# Designing a minibinder against a RelE/ParE family toxin

The target is a type II toxin-antitoxin system RelE/ParE family toxin from Bacteroidia.

Target sequence: MSGFVLKEIEEIKGSKYDFYKLEIDGNCAFDEFENKICSNKQHLSEFTTLLSYAQHYANGERIPDKKLKPIYLKIKDVSTFEFRSKHLRIYFFCTSSNPDRIIALCGYKNRQKSDISSLTSIVKRYLID

Starting binder: QSISDDELEDILDDIVDDIFDDDDDDDGFTEEQKRFLPSAVRALALILPRILGVSKRDLYEAARRVFRRLQ

This is the structural model for those sequences.
Amino acid sequence: MSGFVLKEIEEIKGSKYDFYKLEIDGNCAFDEFENKICSNKQHLSEFTTLLSYAQHYANGERIPDKKLKPIYLKIKDVSTFEFRSKHLRIYFFCTSSNPDRIIALCGYKNRQKSDISSLTSIVKRYLID
Amino acid sequence: QSISDDELEDILDDIVDDIFDDDDDDDGFTEEQKRFLPSAVRALALILPRILGVSKRDLYEAARRVFRRLQ
């Protein structure tokens, strides 16, 4: 893979789906965001709640519709989703051929338009790799 | 210890607020939504050693107090 690496997420262990965080050229968006949240505790509660949703999702359990929404990126054979809180978004995707869930980007709600554009680029690059 | 019990309870109260979004009615949400609290506490237990040094005992005691207030 051309600088794309999937790494396990210690905080998310499930019985039905595996979640991975995406590292691109040594940079991991999940880790960078987690470090930001941990250094400024303002949104720690929201981030922790999103990890709880991801944990339950990974066990095959249902998440309330307002907390987990699909995103349409117009990319064939890819399903993309967001976990949602008041201020935070965690974006992940899966392909039709692989049940693994890949967290590609995390961010604030107020930057969502820009983040979705970045997400689209990341997913397209991942599929070529 | 770098965090007080009061600060820990504030974090847990905020988690509860995030889980039990106030636009919900009381039916059905209490059982389904209650299951997110233990997993959120577990996730917090993995994060907190990196930032705060909070013991699992203190975390779970605070979580029990917060959960009791949901009764």

All structures and binding effects here are computed estimates, untested by experiment.

## The facing sides of the binder's helices

The first candidate combines D14H and F36D, and its engagement with the target likely fades. No reliable pose emerges. Binder D14 only grazed target S45, but F36 lay against target Y53, H56, I63 and P64, so losing that ring is the likelier cause.

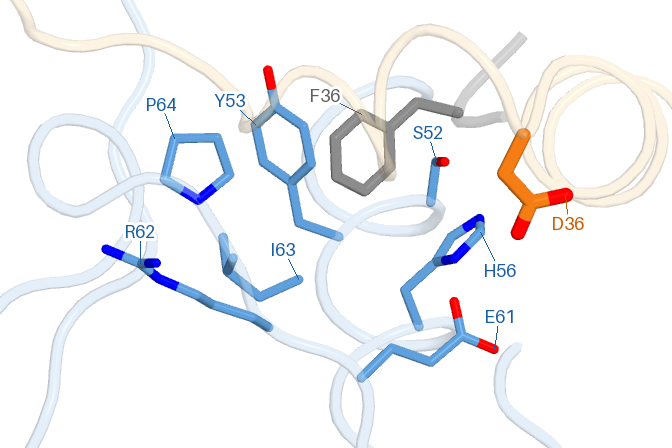
F36D laid onto the earlier pose near target Y53, H56, I63 and P64, with the old side chain gray, the new orange and target residues blue. Dashes in these pictures mark polar contacts in a single prediction; the text counts only contacts that most of the models share.

The R35Y, A43I, L44Q candidate is a weaker predicted binder than the current lead, still the starting design. Its placement is uncertain. Binder A43 touched target L51, and binder L44 met target L44 and T48; added bulk and polarity may suit this patch poorly.

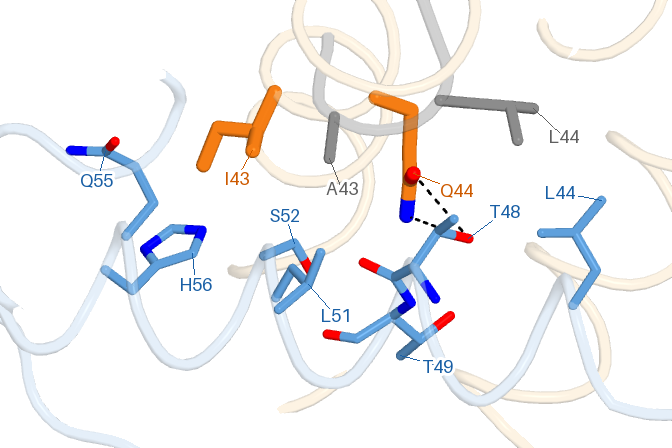
L44Q and A43I near target L44, T48 and L51.

Against D18E with L44Y, the current lead is expected to remain the better binder. The candidate finds no convincing pose. Glutamate keeps the negative charge that binder D18 held close to target E46, while tyrosine may crowd the leucine's site.

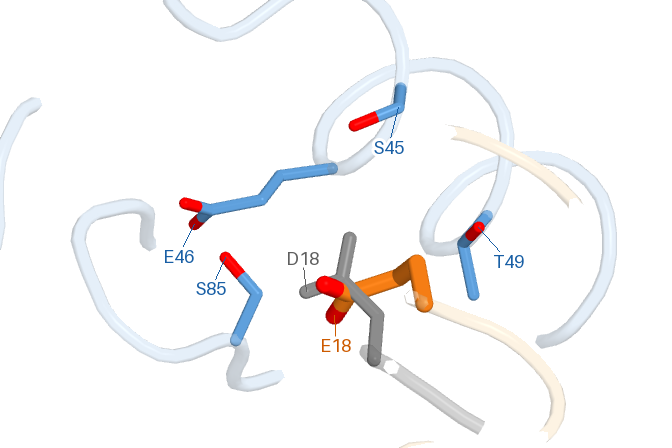
D18E near target S45, E46 and T49.

Next come I15K and D21L, and predicted affinity worsens. The model cannot settle on a complex. Binder I15 rested on target S45 and T48, and D21 paired with target K67. Charging the former or neutralizing the latter could be responsible.

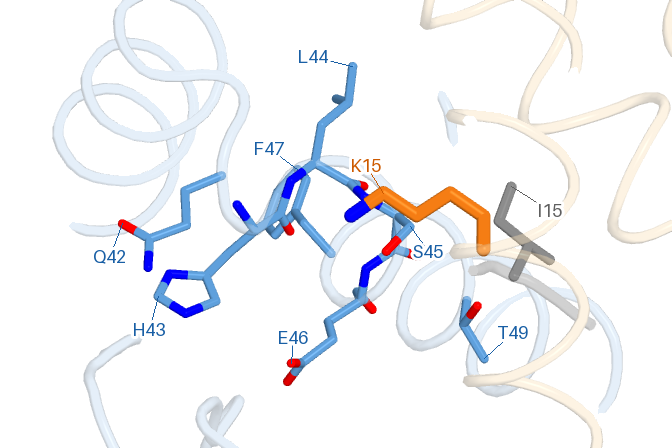
I15K laid onto the earlier pose near target L44, S45 and T49.

R35N, F36N and A40R add up to a predicted setback, without a dependable pose. The aromatic ring is gone again, and arginine may not fit where binder A40 skimmed target T48 and S52.

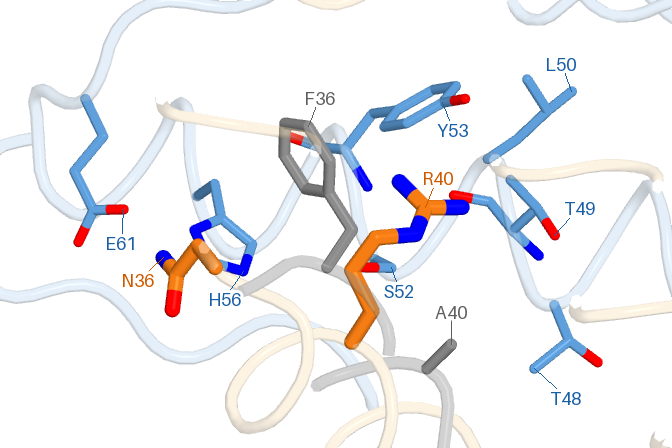
F36N and A40R laid onto the earlier pose near target T48, S52, Y53 and H56.

## Polar contacts and the target's acidic residues

With S39D and R50P, modeled binding holds steady, and the lead is unchanged. Binder D39 keeps the hydrogen bond to target H56 and reaches Q55, but loses the bond to S52. Proline gives up R50's salt bridges to target E11 and E34. The contacts do not explain why this costs so little.

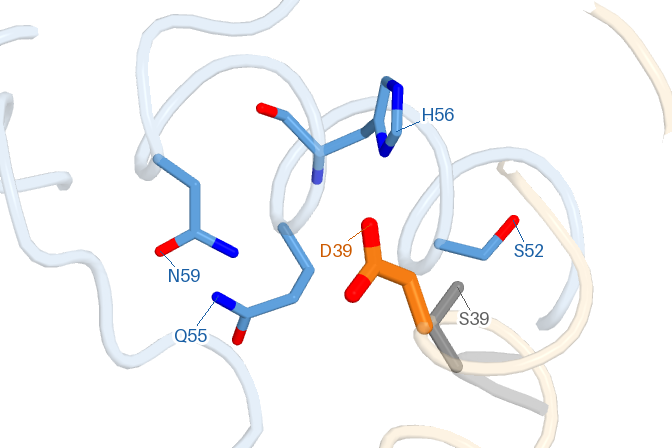
S39D near target S52, Q55 and H56.

With D18N and L46R, engagement likely intensifies, and both edits enter the current lead. Binder N18 sheds the charge beside target E46 and hydrogen-bonds to S45 and T49, while binder R46 forms a salt bridge with target E11. Both plausibly suit this acidic surface.

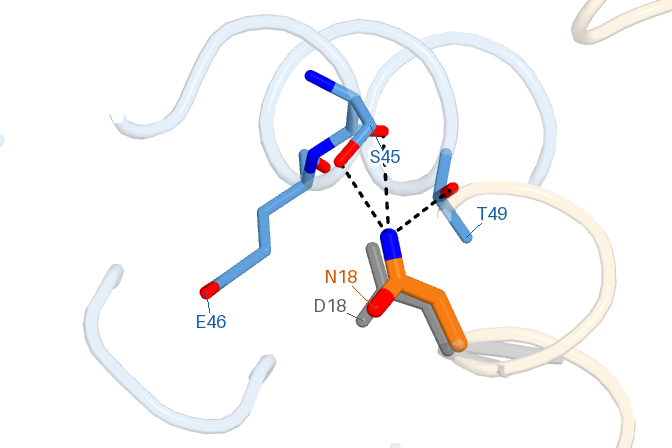
D18N near target S45, E46 and T49.

The R46L, I47T, P49D, I51V candidate is a stronger predicted binder and takes the lead. Restoring leucine trades the new salt bridge for packing against target E10 and E11, so that bridge appears dispensable. Binder T47 leaves target L44 and F47 to hydrogen-bond with E11, and V51 shifts from target K41 toward E34, keeping C38. Binder D49 makes no lasting contact. Smaller side chains may let helix 2 seat better.

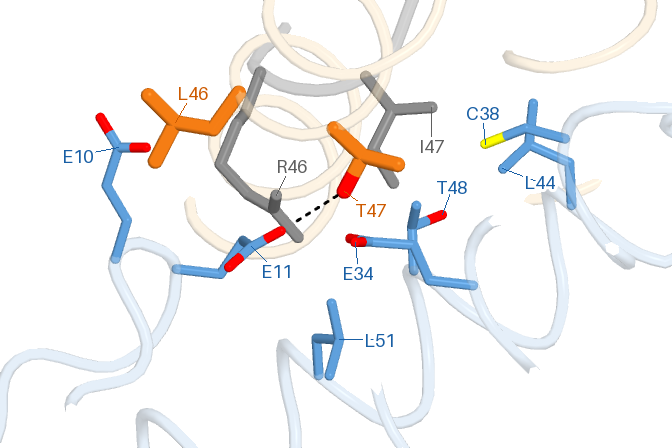
I47T and R46L near target E10, E11 and E34.

## The target helix from K41 to H56

The D14L, K34V candidate is expected to outperform the current lead, and replaces it. Where aspartate hardly reached target S45, leucine nestles against K41, Q42 and S45, and binder D10 gains a salt bridge to target K41. Binder V34 stays off the interface, which suggests, without proving, that the leucine matters more.

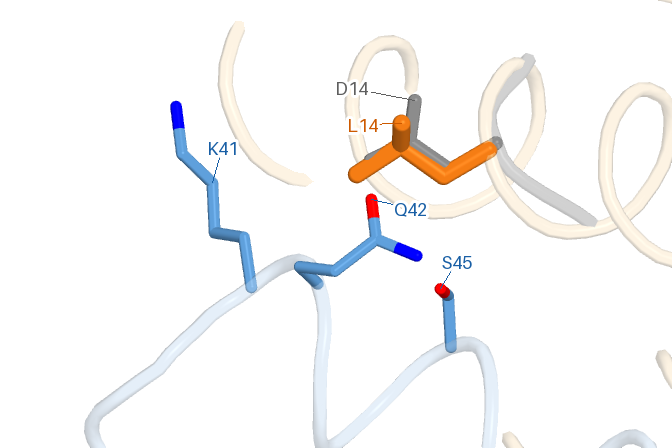
D14L near target K41, Q42 and S45.

For D27G with F36Y, predicted affinity is maintained, and neither edit is kept. Tyrosine preserves the contacts with target S52, Y53, H56 and I63, though not P64, so either ring seems to serve. Binder position 27 has no stable target contact before or after.

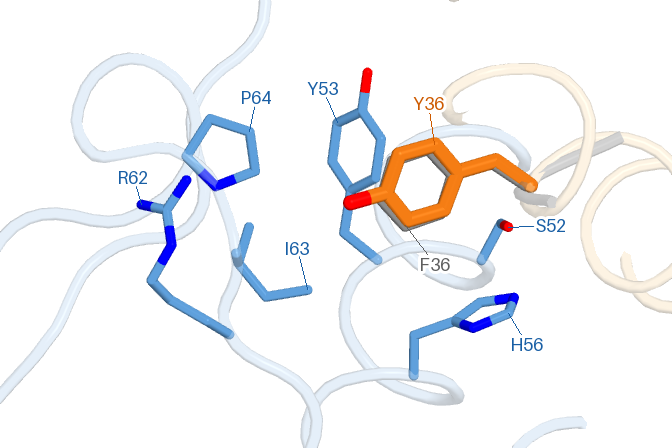
F36Y near target Y53, H56 and I63.

N18R with L46F is a large predicted setback, leaving no credible pose. Arginine probably cannot reproduce binder N18's short hydrogen bonds to target S45 and T49, and phenylalanine adds bulk beside target E10 and E11. Since E18 also appeared in a weaker candidate, length may matter here as well as charge.

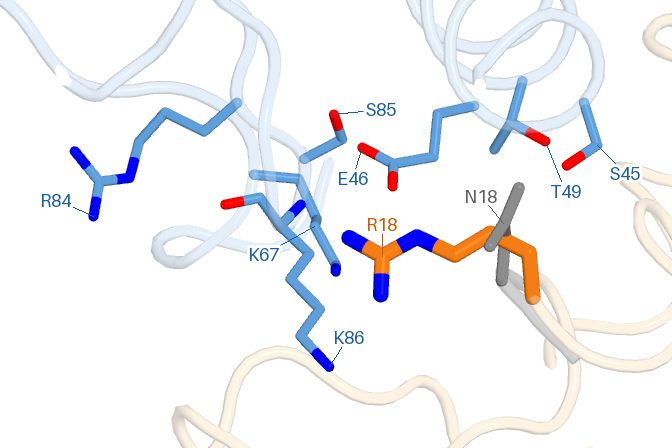
N18R near target S45, E46 and T49.

## Helix 1 and the surface around target Y53

With F20K, D21E and D23F, modeled binding improves, giving a new lead. Binder F23 settles onto target P64, which F36 relinquishes, whereas aspartate only brushed K66 and K67. Binder E21 gains a backbone hydrogen bond to target K66, and the unedited D22 now hydrogen-bonds to target Y53. Binder K20 has no sustained contact. Better coverage of this edge is a plausible explanation.

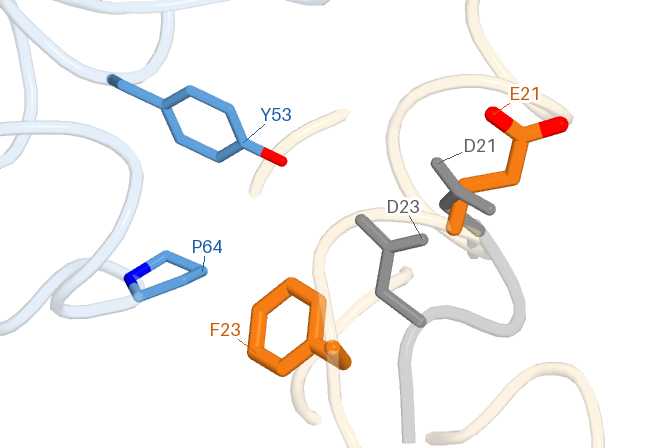
D23F and D21E near target Y53 and P64, with the old binder laid onto the new pose.

With I3L, D10E and P38D, engagement likely strengthens, and all three are carried forward. Binder E10 now leans against target K41, and the salt bridge passes to binder E7. Neither L3 nor D38 holds a target contact, and binder S39 loses its hydrogen bond to target S52. These contacts do not clearly explain the gain, though removing a proline could steady helix 2.

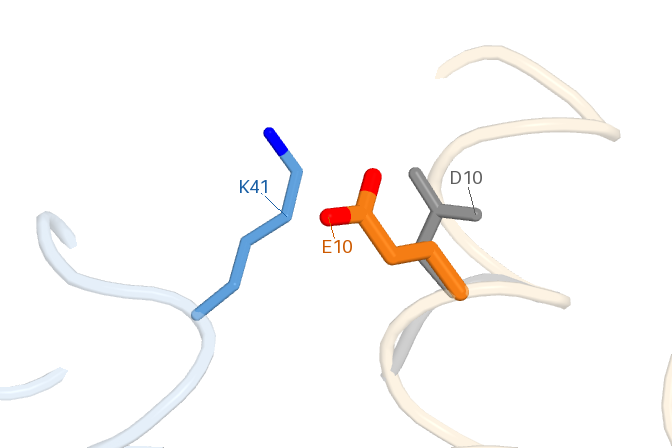
D10E beside target K41.

The I19L, R35E, F36E, S39I candidate is a far weaker predicted binder, with no trustworthy pose. Binder I19 and R35 were marginal contacts. More likely culprits are glutamate displacing the ring from target Y53, H56 and I63, and isoleucine removing the hydroxyl that bonded to H56.

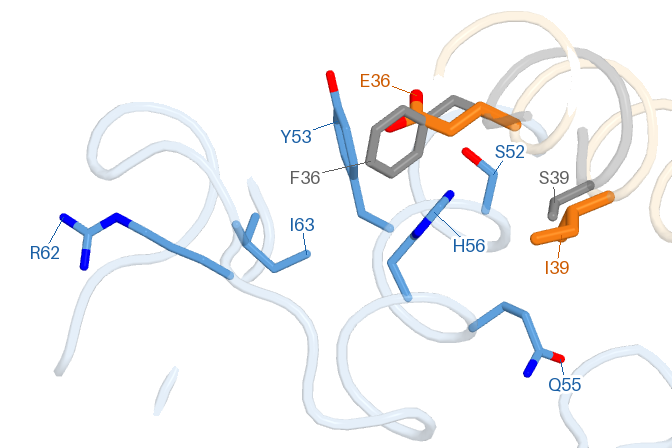
F36E and S39I near target S52, Y53, H56 and I63.

Against L14R with D22Y, the current lead stays ahead in predicted binding. Binder R14 loses leucine's contact with target K41, perhaps through charge repulsion, and binder E7 and E10 let go of that lysine too. Binder Y22 touches target Y53, P64 and K67 but forfeits the hydrogen bond to Y53 and the salt bridge to K67.

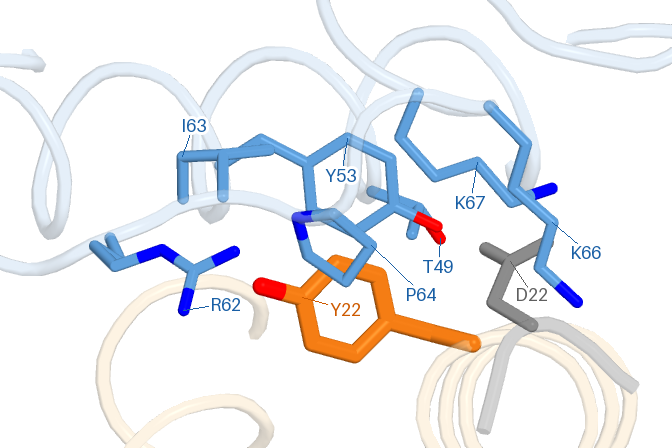
D22Y near target Y53, P64 and K67.

For D22E with R35Y, predicted affinity worsens. Binder E22 forms salt bridges with target K66 and K67 but abandons Y53, and binder E21 loses its backbone bond to K66. Binder Y35 gains contacts with target H56 and E61, evidently without compensating. The shorter aspartate may be better placed to link Y53 and K67.

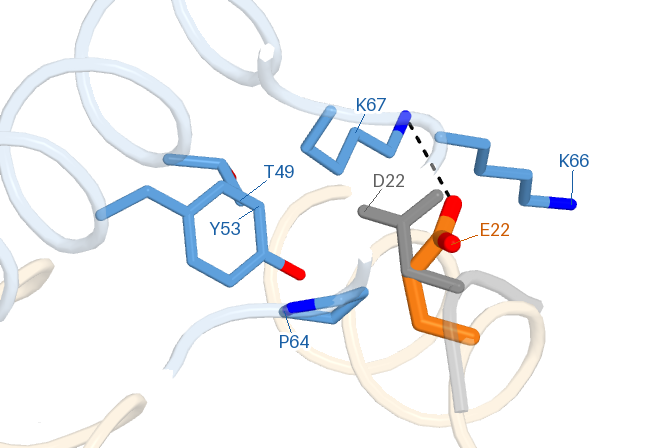
D22E near target Y53, K66 and K67.

## What the target wants

The best design is the lead established by I3L, D10E and P38D. It has a confidently modeled interface and is predicted to bind far better than the start.

Final binder: QSLSDDELEEILDLIVDNIKEDFDDDDGFTEEQVRFLDSAVRALALTLDRVLGVSKRDLYEAARRVFRRLQ

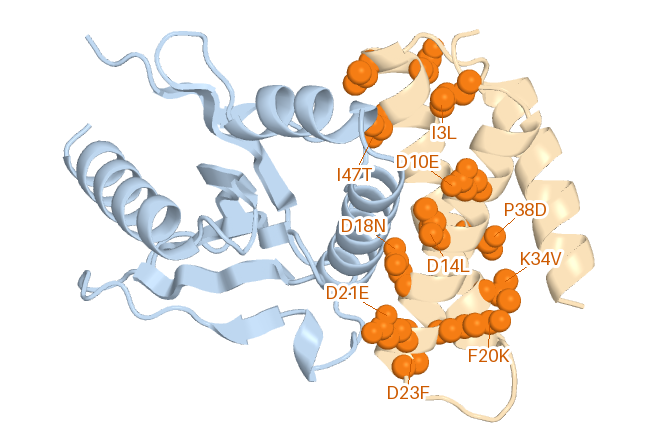
The final complex, with the target pale blue, the binder pale orange and side chains that differ from the start as orange spheres.

Because edits came in groups, individual preferences are inferences. On binder helix 1, the predictions favor acidic E7 and E10 near target K41, aliphatic I11, L14 and I15 around target S45, and short, neutral N18 bonding to S45 and T49. Further along, they favor binder D22 linking target Y53 and K67, F23 covering target P64, and D24 pairing with target K66.

On binder helix 2, they favor an aromatic ring at 36 against target Y53, H56 and I63, a small hydrogen-bonding residue at 39, and compact, nonpolar A43 and L44. Binder T47 and R50 complement the target's E11 and E34, although the arginine may be dispensable, and V51 sits against target C38.

The predictions argue against replacing the ring at binder position 36 with an acid or amide, placing positive charge at 14 or 15, using long charged side chains at 18, enlarging 22, or putting polar or bulky residues at 44.